Side-chain swaps in a nanobody against a peptidase M23 domain-containing protein

The target is a peptidase M23 domain-containing protein from a Myxococcales bacterium.

Target sequence: MSRSTSHALRLLCALPLASCPASPDDASDASATSETTGDLATTSADAMTTDGSTEEVVSLAIPSAWTPSAPADDPFLDERPADVACATGWGEEGGLFEVNTDACAYGAFTQPSLASIEPGDAIELVLVHDALAADAPATAHVALAIGDAIAWTESIAIPGEADILRPQWVADEAQPVGAPLHFHVHNHGANSYRLVALTRTRAP

Starting nanobody, numbered sequentially along its chain: QVQLVESGGGLVQPRGSLRLSCAASGFTVSESINSWYRQAPGKEREMVSTIDPVLGQTNYSDSVKGRFTISRDNAKNTVYLHMNSLKPEDTAVYYCNAYLSGGSPWGQGTQVTVSS

The predicted pose of the binder on its target:
Amino acid sequence: MSRSTSHALRLLCALPLASCPASPDDASDASATSETTGDLATTSADAMTTDGSTEEVVSLAIPSAWTPSAPADDPFLDERPADVACATGWGEEGGLFEVNTDACAYGAFTQPSLASIEPGDAIELVLVHDALAADAPATAHVALAIGDAIAWTESIAIPGEADILRPQWVADEAQPVGAPLHFHVHNHGANSYRLVALTRTRAP
Amino acid sequence: QVQLVESGGGLVQPRGSLRLSCAASGFTVSESINSWYRQAPGKEREMVSTIDPVLGQTNYSDSVKGRFTISRDNAKNTVYLHMNSLKPEDTAVYYCNAYLSGGSPWGQGTQVTVSS
């Protein structure tokens, strides 16, 4: 599986993080409590170190709710091939959203956001991939859009080692509950990508 | 020197329990996604459970939901798999894995055998 990446927003940052601070000026609020399988509704003791404030961390997405974006709604049209082969090769597996690019070389997926976003909220996406291979050097593209704007993008060199990506950025615009989220993987080859988390953190 | 070391496997009767440990060195478990996988004889390695670095959200394969629990002890830099209500079908070598920047190390594995 191959990945391509460019940086959050159209400003194309080459930074190891989006140009946003990490969400955890930790409050003891890593949202209380859930045991729901496959969802990011669980509060963790690890998330809640506070310097006198309580942060609210919530998941924006459910792994099983991603479905292919219609071409009319695909914010990544500049990269969309005329013949999209992605009828299979994606779905929830073990509580994570997985894309296998042997069957889905171009994926654009959407779901409504579970929570609102306000300017100043810290957004974090966590994505993992296995070691990346291709017959010749290549590049994978991965990205997230929120509403109608690309919020993060990254190009990943192939071949490459397994990796975890944890881009973080600060939201510029308000988005209501239900705003469309779009996740994108464009990669030729037989590689695997798993979206682990998509959260926002809000100071109280 | 990134390393993961599993322990706690053994022979157990059906409906019994075991607690597996995965001690990590060279990285901090709370900063990665940590997983347990297993491989039974003649089968492909399969995911059992994960715990994420952001909310500590846990996920389980359908075959173990309700019976197994993953947890993390950051002070000991260790990930656990509590296995209850064990079945012969749970017999496998259990591996822990993490995703890090620039790699995805595996432990050497620990054998769990469930027999009557």
């Amino acid at each position: 599986m191959s990945r391509s990446t460019s940086h959050a927003l159209r400003l194309l940052c080459a930074l190891p993080l989006a140009s946003c601070p990490a969400s955890p000026d930790d409050a003891s609020d890593a949202s209380a409590t859930s045991e729901t399988t496959g969802d990011l509704a669980t509060t963790s003791a690890d998330a809640m170190t506070t310097d006198g404030s309580t942060e609210e961390v919530v998941s924006l997405a459910i792994p099983s709710a991603w479905t292919p974006s219609a071409p009319a709604d695909d914010p990544f049209l500049d990269e969309r091939p005329a013949d999209v082969a992605c009828a299979t090769g994606w779905g929830e597996e073990g509580g994570l959203f997985e894309v296998n690019t042997d069957a889905c070389a171009y994926g654009a997926f959407t779901q409504p956001s579970l929570a609102s976003i306000e300017p100043g909220d810290a957004i974090e996406l966590v994505l993992v991939h296995d070691a990346l291979a291709a017959d010749a050097p290549a590049t994978a593209h991965v990205a997230l859009a929120i509403g109608d704007a690309i919020a993060w993008t990254e190009s990943i060199a192939i071949p490459g080692e397994a990796d975890i990506l944890r881009p973080q950025w600060v939201a510029d615009e308000a988005q209501p509950v239900g705003a469309p989220l779009h996740f994108h993987v464009h990669n030729h080859g037989a590689n695997s990508y798993r979206l682990v988390a998509l959260t926002r953190t809000r100071a109280p | 020197q990134v390393q993961l070391v599993e322990s706690g496997g053994g022979l157990v009767q059906p409906r019994g329990s075991l607690r597996l440990s995965c001690a990590a060195s060279g990285f901090t478990v709370s900063e990665s996604i940590n997983s347990w996988y297993r491989q039974a004889p003649g089968k492909e390695r399969e995911m059992v459970s994960t715990i994420d670095p952001v909310l500590g959200q846990t996920n389980y394969s359908d075959s173990v939901k309700g019976r197994f629990t993953i947890s993390r002890d950051n002070a000991k830099n260790t990930v656990y798999l509590h296995m209850n209500s064990l079945k012969p079908e749970d017999t496998a070598v259990y591996y822990c894995n993490a995703y890090l920047s620039g790699g995805s190390p595996w432990g050497q594995g620990t054998q769990v055998t469930v027999s009557s």

Every statement about binding here is inferred from computed structures, and nothing has been measured.

The starting nanobody serves as the reference for L100I, a swap in CDR3, where the leucine shares a backbone hydrogen bond with target I164. The result is a predicted gain. Isoleucine keeps the same bond in a shifted pose, so the contacts do not explain the difference. Its beta-branched side chain may favor the extended backbone needed to pair with a target strand. L100I is carried forward in the new reference.

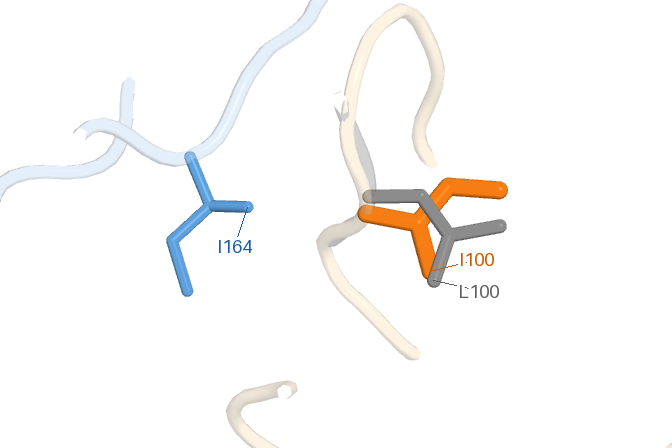
L100I beside target I164, with the old side chain in gray, the new one in orange and the target in blue. Here and below, any dashes link polar atoms that lie close in one sampled model; the text counts only contacts that most of the models share.

N59I changes a CDR2 asparagine that rests against the target loop residues G94 and G95. Predicted affinity is far lower. The nanobody docks differently, with I59 against target A162, D163 and I164. Glycines mostly present polar backbone, which probably suits an amide better than a branched hydrocarbon.

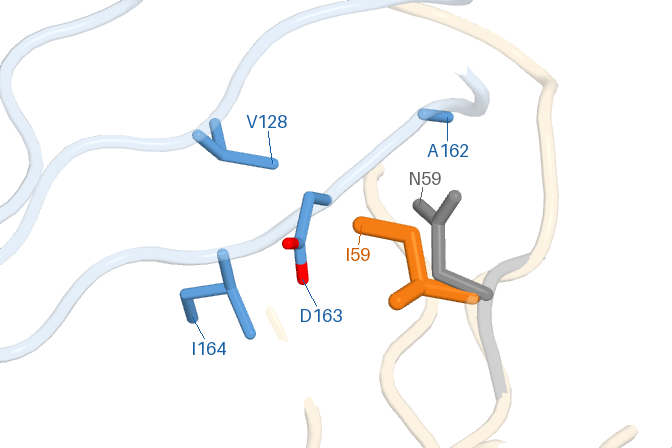
N59I with target V128, A162, D163 and I164, the old binder laid onto the new pose.

Also in CDR2, V54T replaces a valine that touches target A197 and T199. This swap is predicted to weaken binding. T54 keeps T199 and forms a hydrogen bond to target E124 but leaves A197, while binder D52 and P53 pick up target V196 and V126, respectively. The new bond may not repay the cost of taking a hydroxyl out of water and giving up a methyl group.

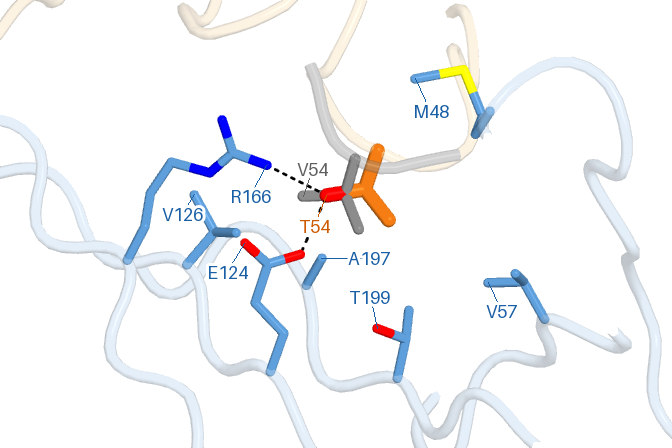
V54T among target E124, V126, A197 and T199.

S104H enlarges a CDR3 serine that only grazes target A162. Predicted binding is essentially unchanged, and the serine stays. Histidine merely brushes target D130 and A162, which suggests a position at the rim of the interface with room to spare.

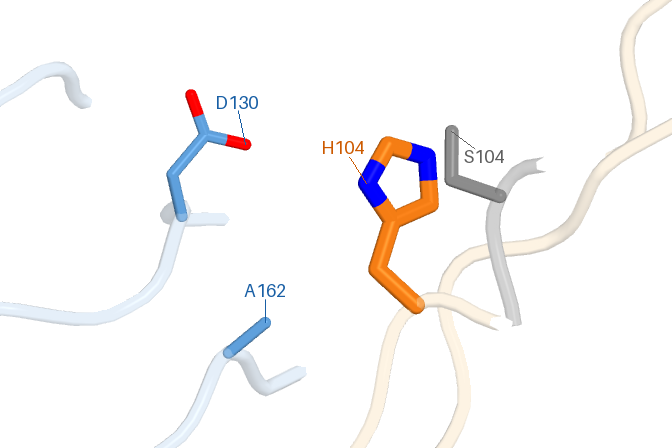
S104H near target D130 and A162.

Y99W alters a CDR3 tyrosine that lies against target V128 and R194 and hydrogen-bonds to D130 and R194. A large predicted loss follows. Tryptophan contacts target V128, H129, D130 and A162 without either hydrogen bond, and binder I33 moves from target L96 to I164. Either the missing bonds or the bulk of the double ring could be responsible, and this variant alone cannot separate them.

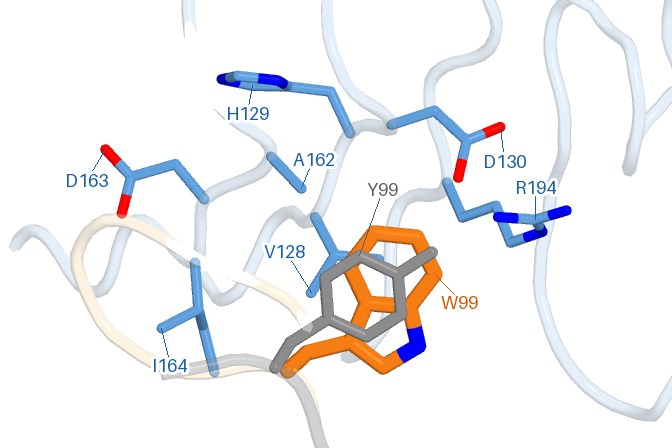
Y99W with target V128, H129, D130, A162 and R194, the old binder laid onto the new pose.

In G103W, tryptophan replaces a CDR3 glycine whose backbone hydrogen-bonds to that of target A162. The variant underperforms severely in silico. It cannot be placed reliably on the target, so there are no new contacts to interpret. Plausibly, the close approach of the two backbones depends on the small size or flexibility of glycine.

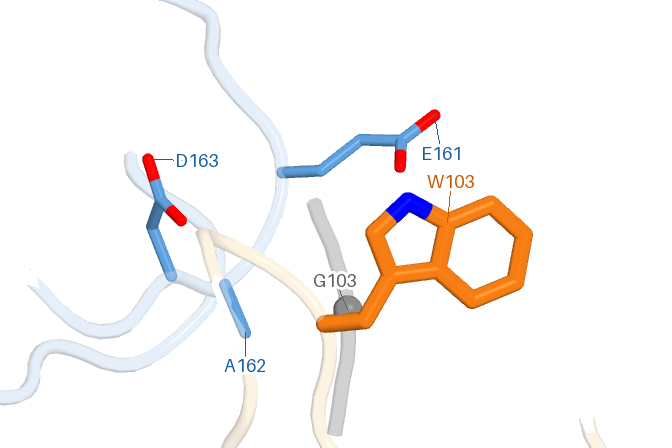
G103W laid onto the earlier design's pose, beside target E161, A162 and D163.

E31M lies in CDR1, where the glutamate makes only glancing contact with target I164 and R166. The swap is predicted to impair binding greatly. Methionine touches the same pair just as lightly, but the pose shifts and binder I100 loses its backbone bond to target I164. The negative charge may help to position the nanobody near the positive R166, since charges attract without close packing.

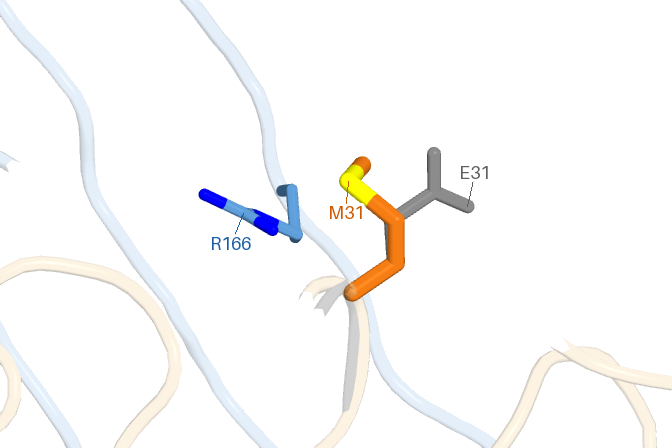
E31M near target R166, the old binder laid onto the new pose.

I33L changes a CDR1 isoleucine that sits against target L96 and V196, both in strands. Predicted affinity is higher. Leucine retains V196 and exchanges L96 for target V128. The two side chains are equal in size and similarly hydrophobic, so shape is the likely cause: branching farther from the backbone seems to fit this nonpolar patch better. The reference now carries L100I+I33L.

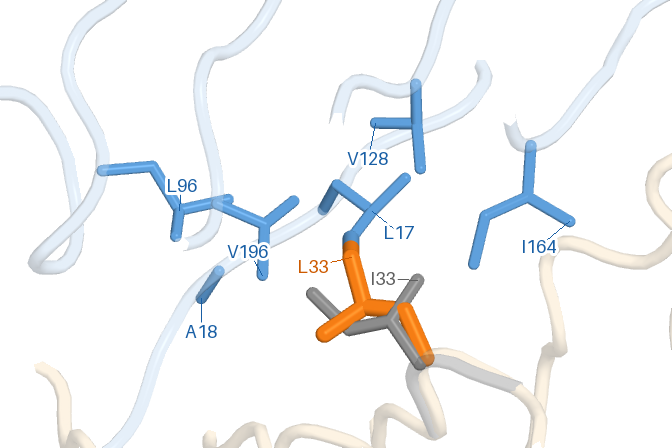
I33L among target L96, V128, I164 and V196, the old binder laid onto the new pose.

P53D puts an acid in place of a CDR2 proline that leans on target R166. The predicted loss is large. Aspartate does form a salt bridge with R166, but the neighboring binder V54 slips from target T199 to V126. Proline restricts the backbone and may hold this loop in a useful shape, a benefit that the added charge pair apparently cannot replace.

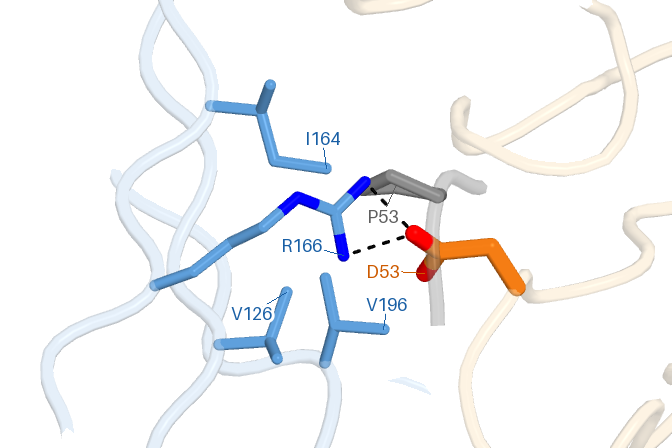
P53D with target V126, I164, R166 and V196.

N59L returns to the CDR2 asparagine beside target G94 and G95. It underperforms the reference in silico. Leucine slides over to target G95 and L96, yet meeting a hydrophobic partner brings no net benefit. As with isoleucine, a branched, wholly nonpolar side chain seems poorly matched to the glycine loop.

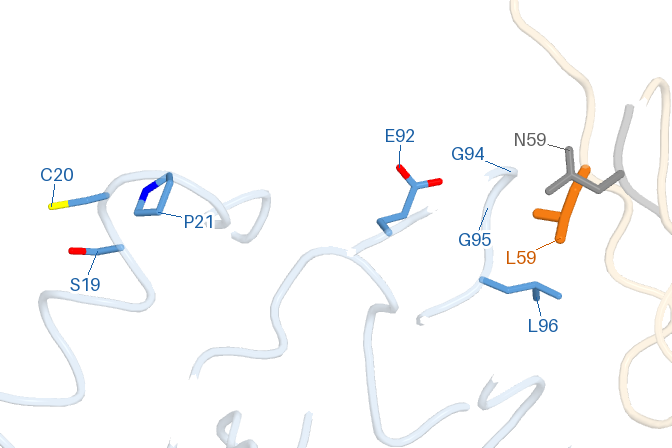
N59L beside target E92, G94, G95 and L96.

T58W replaces a CDR2 threonine that has no consistent contact with the target. Predicted affinity is lower. The nanobody adopts a different pose, in which W58 meets target A41 and T42, outside the reference's site. A large exposed ring may encourage another docking arrangement without making it a better one.

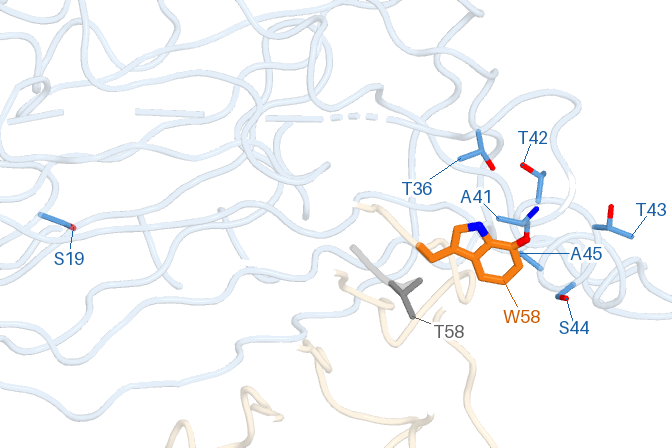
T58W with target A41, T42, T43 and S44.

With N59H, an imidazole ring takes the place of the CDR2 amide next to target G94 and G95. The prediction hardly moves, and the reference keeps its asparagine. Histidine touches both glycines too. Like an amide it is flat and polar, which may be why it can stand in where the aliphatic residues could not.

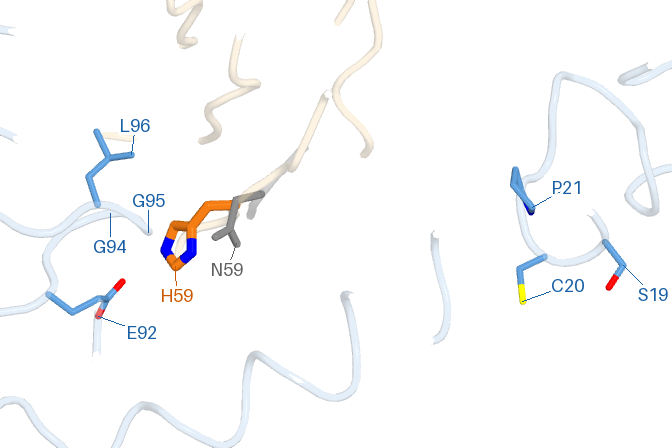
N59H beside target E92, G94, G95 and L96.

T50S removes a methyl group from a CDR2 threonine with no regular partner on the target. The variant performs about level with the reference in silico and is not kept. Serine just skims target G94, so the methyl group appears to matter little.

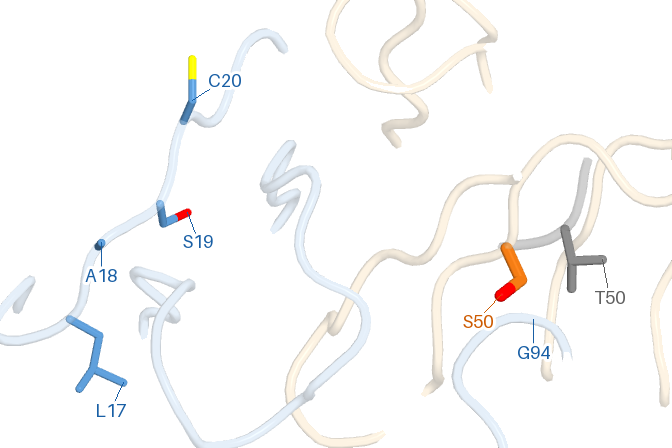
T50S near target S19, C20 and G94.

G103I adds a branched side chain at the CDR3 glycine that pairs with the backbone of target A162. This is predicted to weaken binding. The bond to A162 survives, but the one between binder I100 and target I164 disappears. Together with G103W, this suggests that bulk here disturbs the way the surrounding stretch of CDR3 lines up with the target.

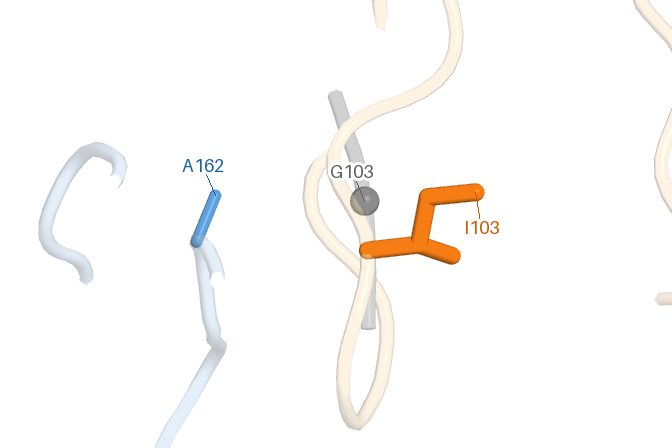
G103I beside target A162.

In CDR1, S30M lengthens a serine that scarcely reaches target R166. There is no clear predicted gain or loss, so serine remains. Methionine makes the same marginal contact, and its extra length probably finds no surface to cover.

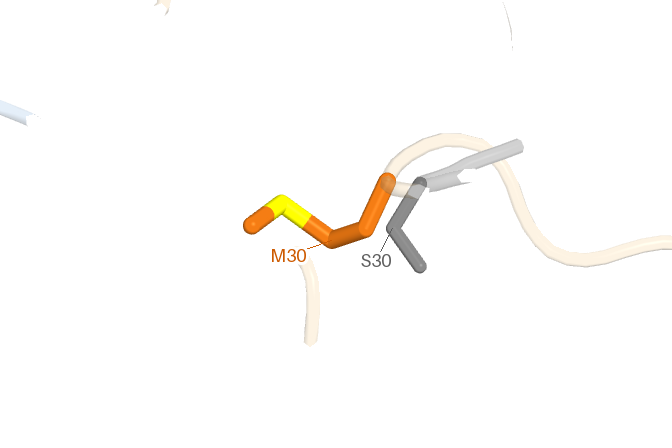
S30M, with no target residue close enough to be drawn.

Y99F removes the hydroxyl from the CDR3 tyrosine, which in the current reference contacts target V128, H129 and D130 and hydrogen-bonds to D130 and R194. Predicted affinity is about the same, and tyrosine is retained. Phenylalanine loses both bonds, while its ring keeps V128, H129 and D130 and also reaches target A162. The bonds therefore seem to add little overall, which points to size or shape as the likelier problem with Y99W.

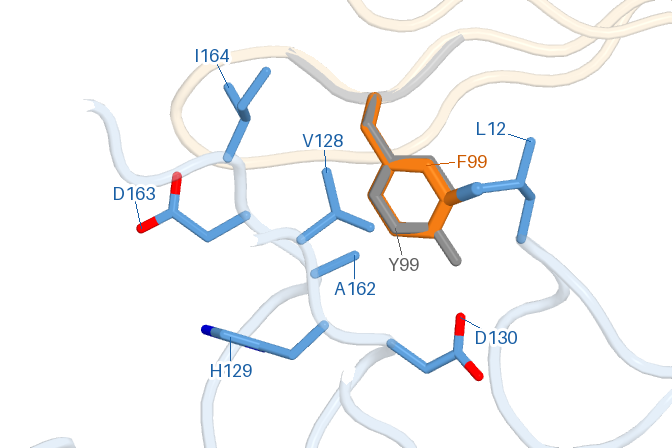
Y99F with target V128, H129, D130 and A162, the old binder laid onto the new pose.

N59Y brings a large aromatic ring to the CDR2 position where asparagine meets target G94 and G95. The swap is neutral in silico and is not adopted. Tyrosine lies against the same two glycines, so size alone does not appear limiting. Asparagine, histidine and tyrosine all offer a flat group with polar atoms, which may settle against exposed backbone more easily than leucine or isoleucine can.

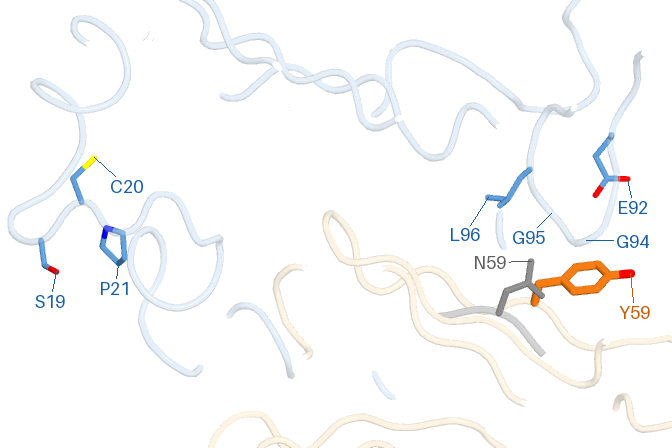
N59Y beside target E92, G94, G95 and L96.

I51W enlarges a CDR2 isoleucine that makes no lasting contact with the target. The swap is predicted to impair binding. Tryptophan does not engage the target either, so direct contacts offer no explanation. This position usually faces into a nanobody's own core, where extra bulk could displace CDR2.

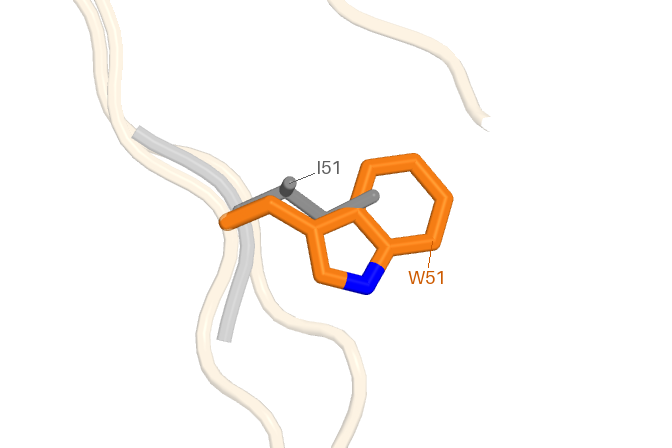
I51W, the old binder laid onto the new pose, with no target residue near enough to be drawn.

The best design overall is L100I+I33L, whose predicted affinity is far higher than that of the starting nanobody and whose interface is modelled with confidence.

Final sequence: QVQLVESGGGLVQPRGSLRLSCAASGFTVSESLNSWYRQAPGKEREMVSTIDPVLGQTNYSDSVKGRFTISRDNAKNTVYLHMNSLKPEDTAVYYCNAYISGGSPWGQGTQVTVSS

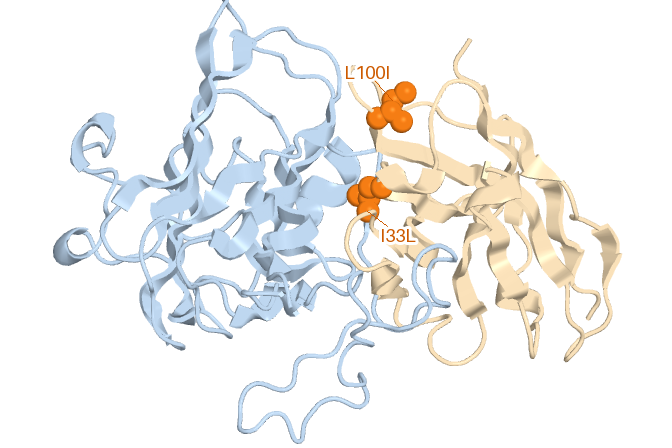
The whole final complex, with the target in pale blue, the binder in pale orange and the side chains changed by L100I+I33L as orange spheres.

The predictions favor a binder whose CDR3 runs closely along target residues 162 to 164. Binder I100 and G103 pair with the backbones of target I164 and A162, and the backbone of binder G102 bonds to target D163. Isoleucine is preferred to leucine at position 100, and glycine to either bulky residue tried at 103. Binder position 99 is best served by a single aromatic ring against target V128, H129 and D130, with the hydroxyl optional.

In CDR1, the predictions favor leucine at 33, against target V128 and V196, and glutamate at 31, whose backbone bonds to target R166 in the final model. In CDR2 they favor proline at 53 against that same arginine, nonpolar valine at 54 against target A197 and T199, and a flat side chain with some polarity at 59, beside target G94 and G95. Binder M47 touches target G94 and binder L55 touches target V57 and T199, though neither position was varied.

The swaps tried at binder positions 30, 50 and 104 make little predicted difference. The ones to avoid, by these predictions, are tryptophan at 51, 58 or 99, bulk at 103, branched hydrocarbons at 59 and methionine at 31. Aspartate at 53 and threonine at 54 belong with them, since each adds an attractive-looking polar interaction and still lowers predicted affinity.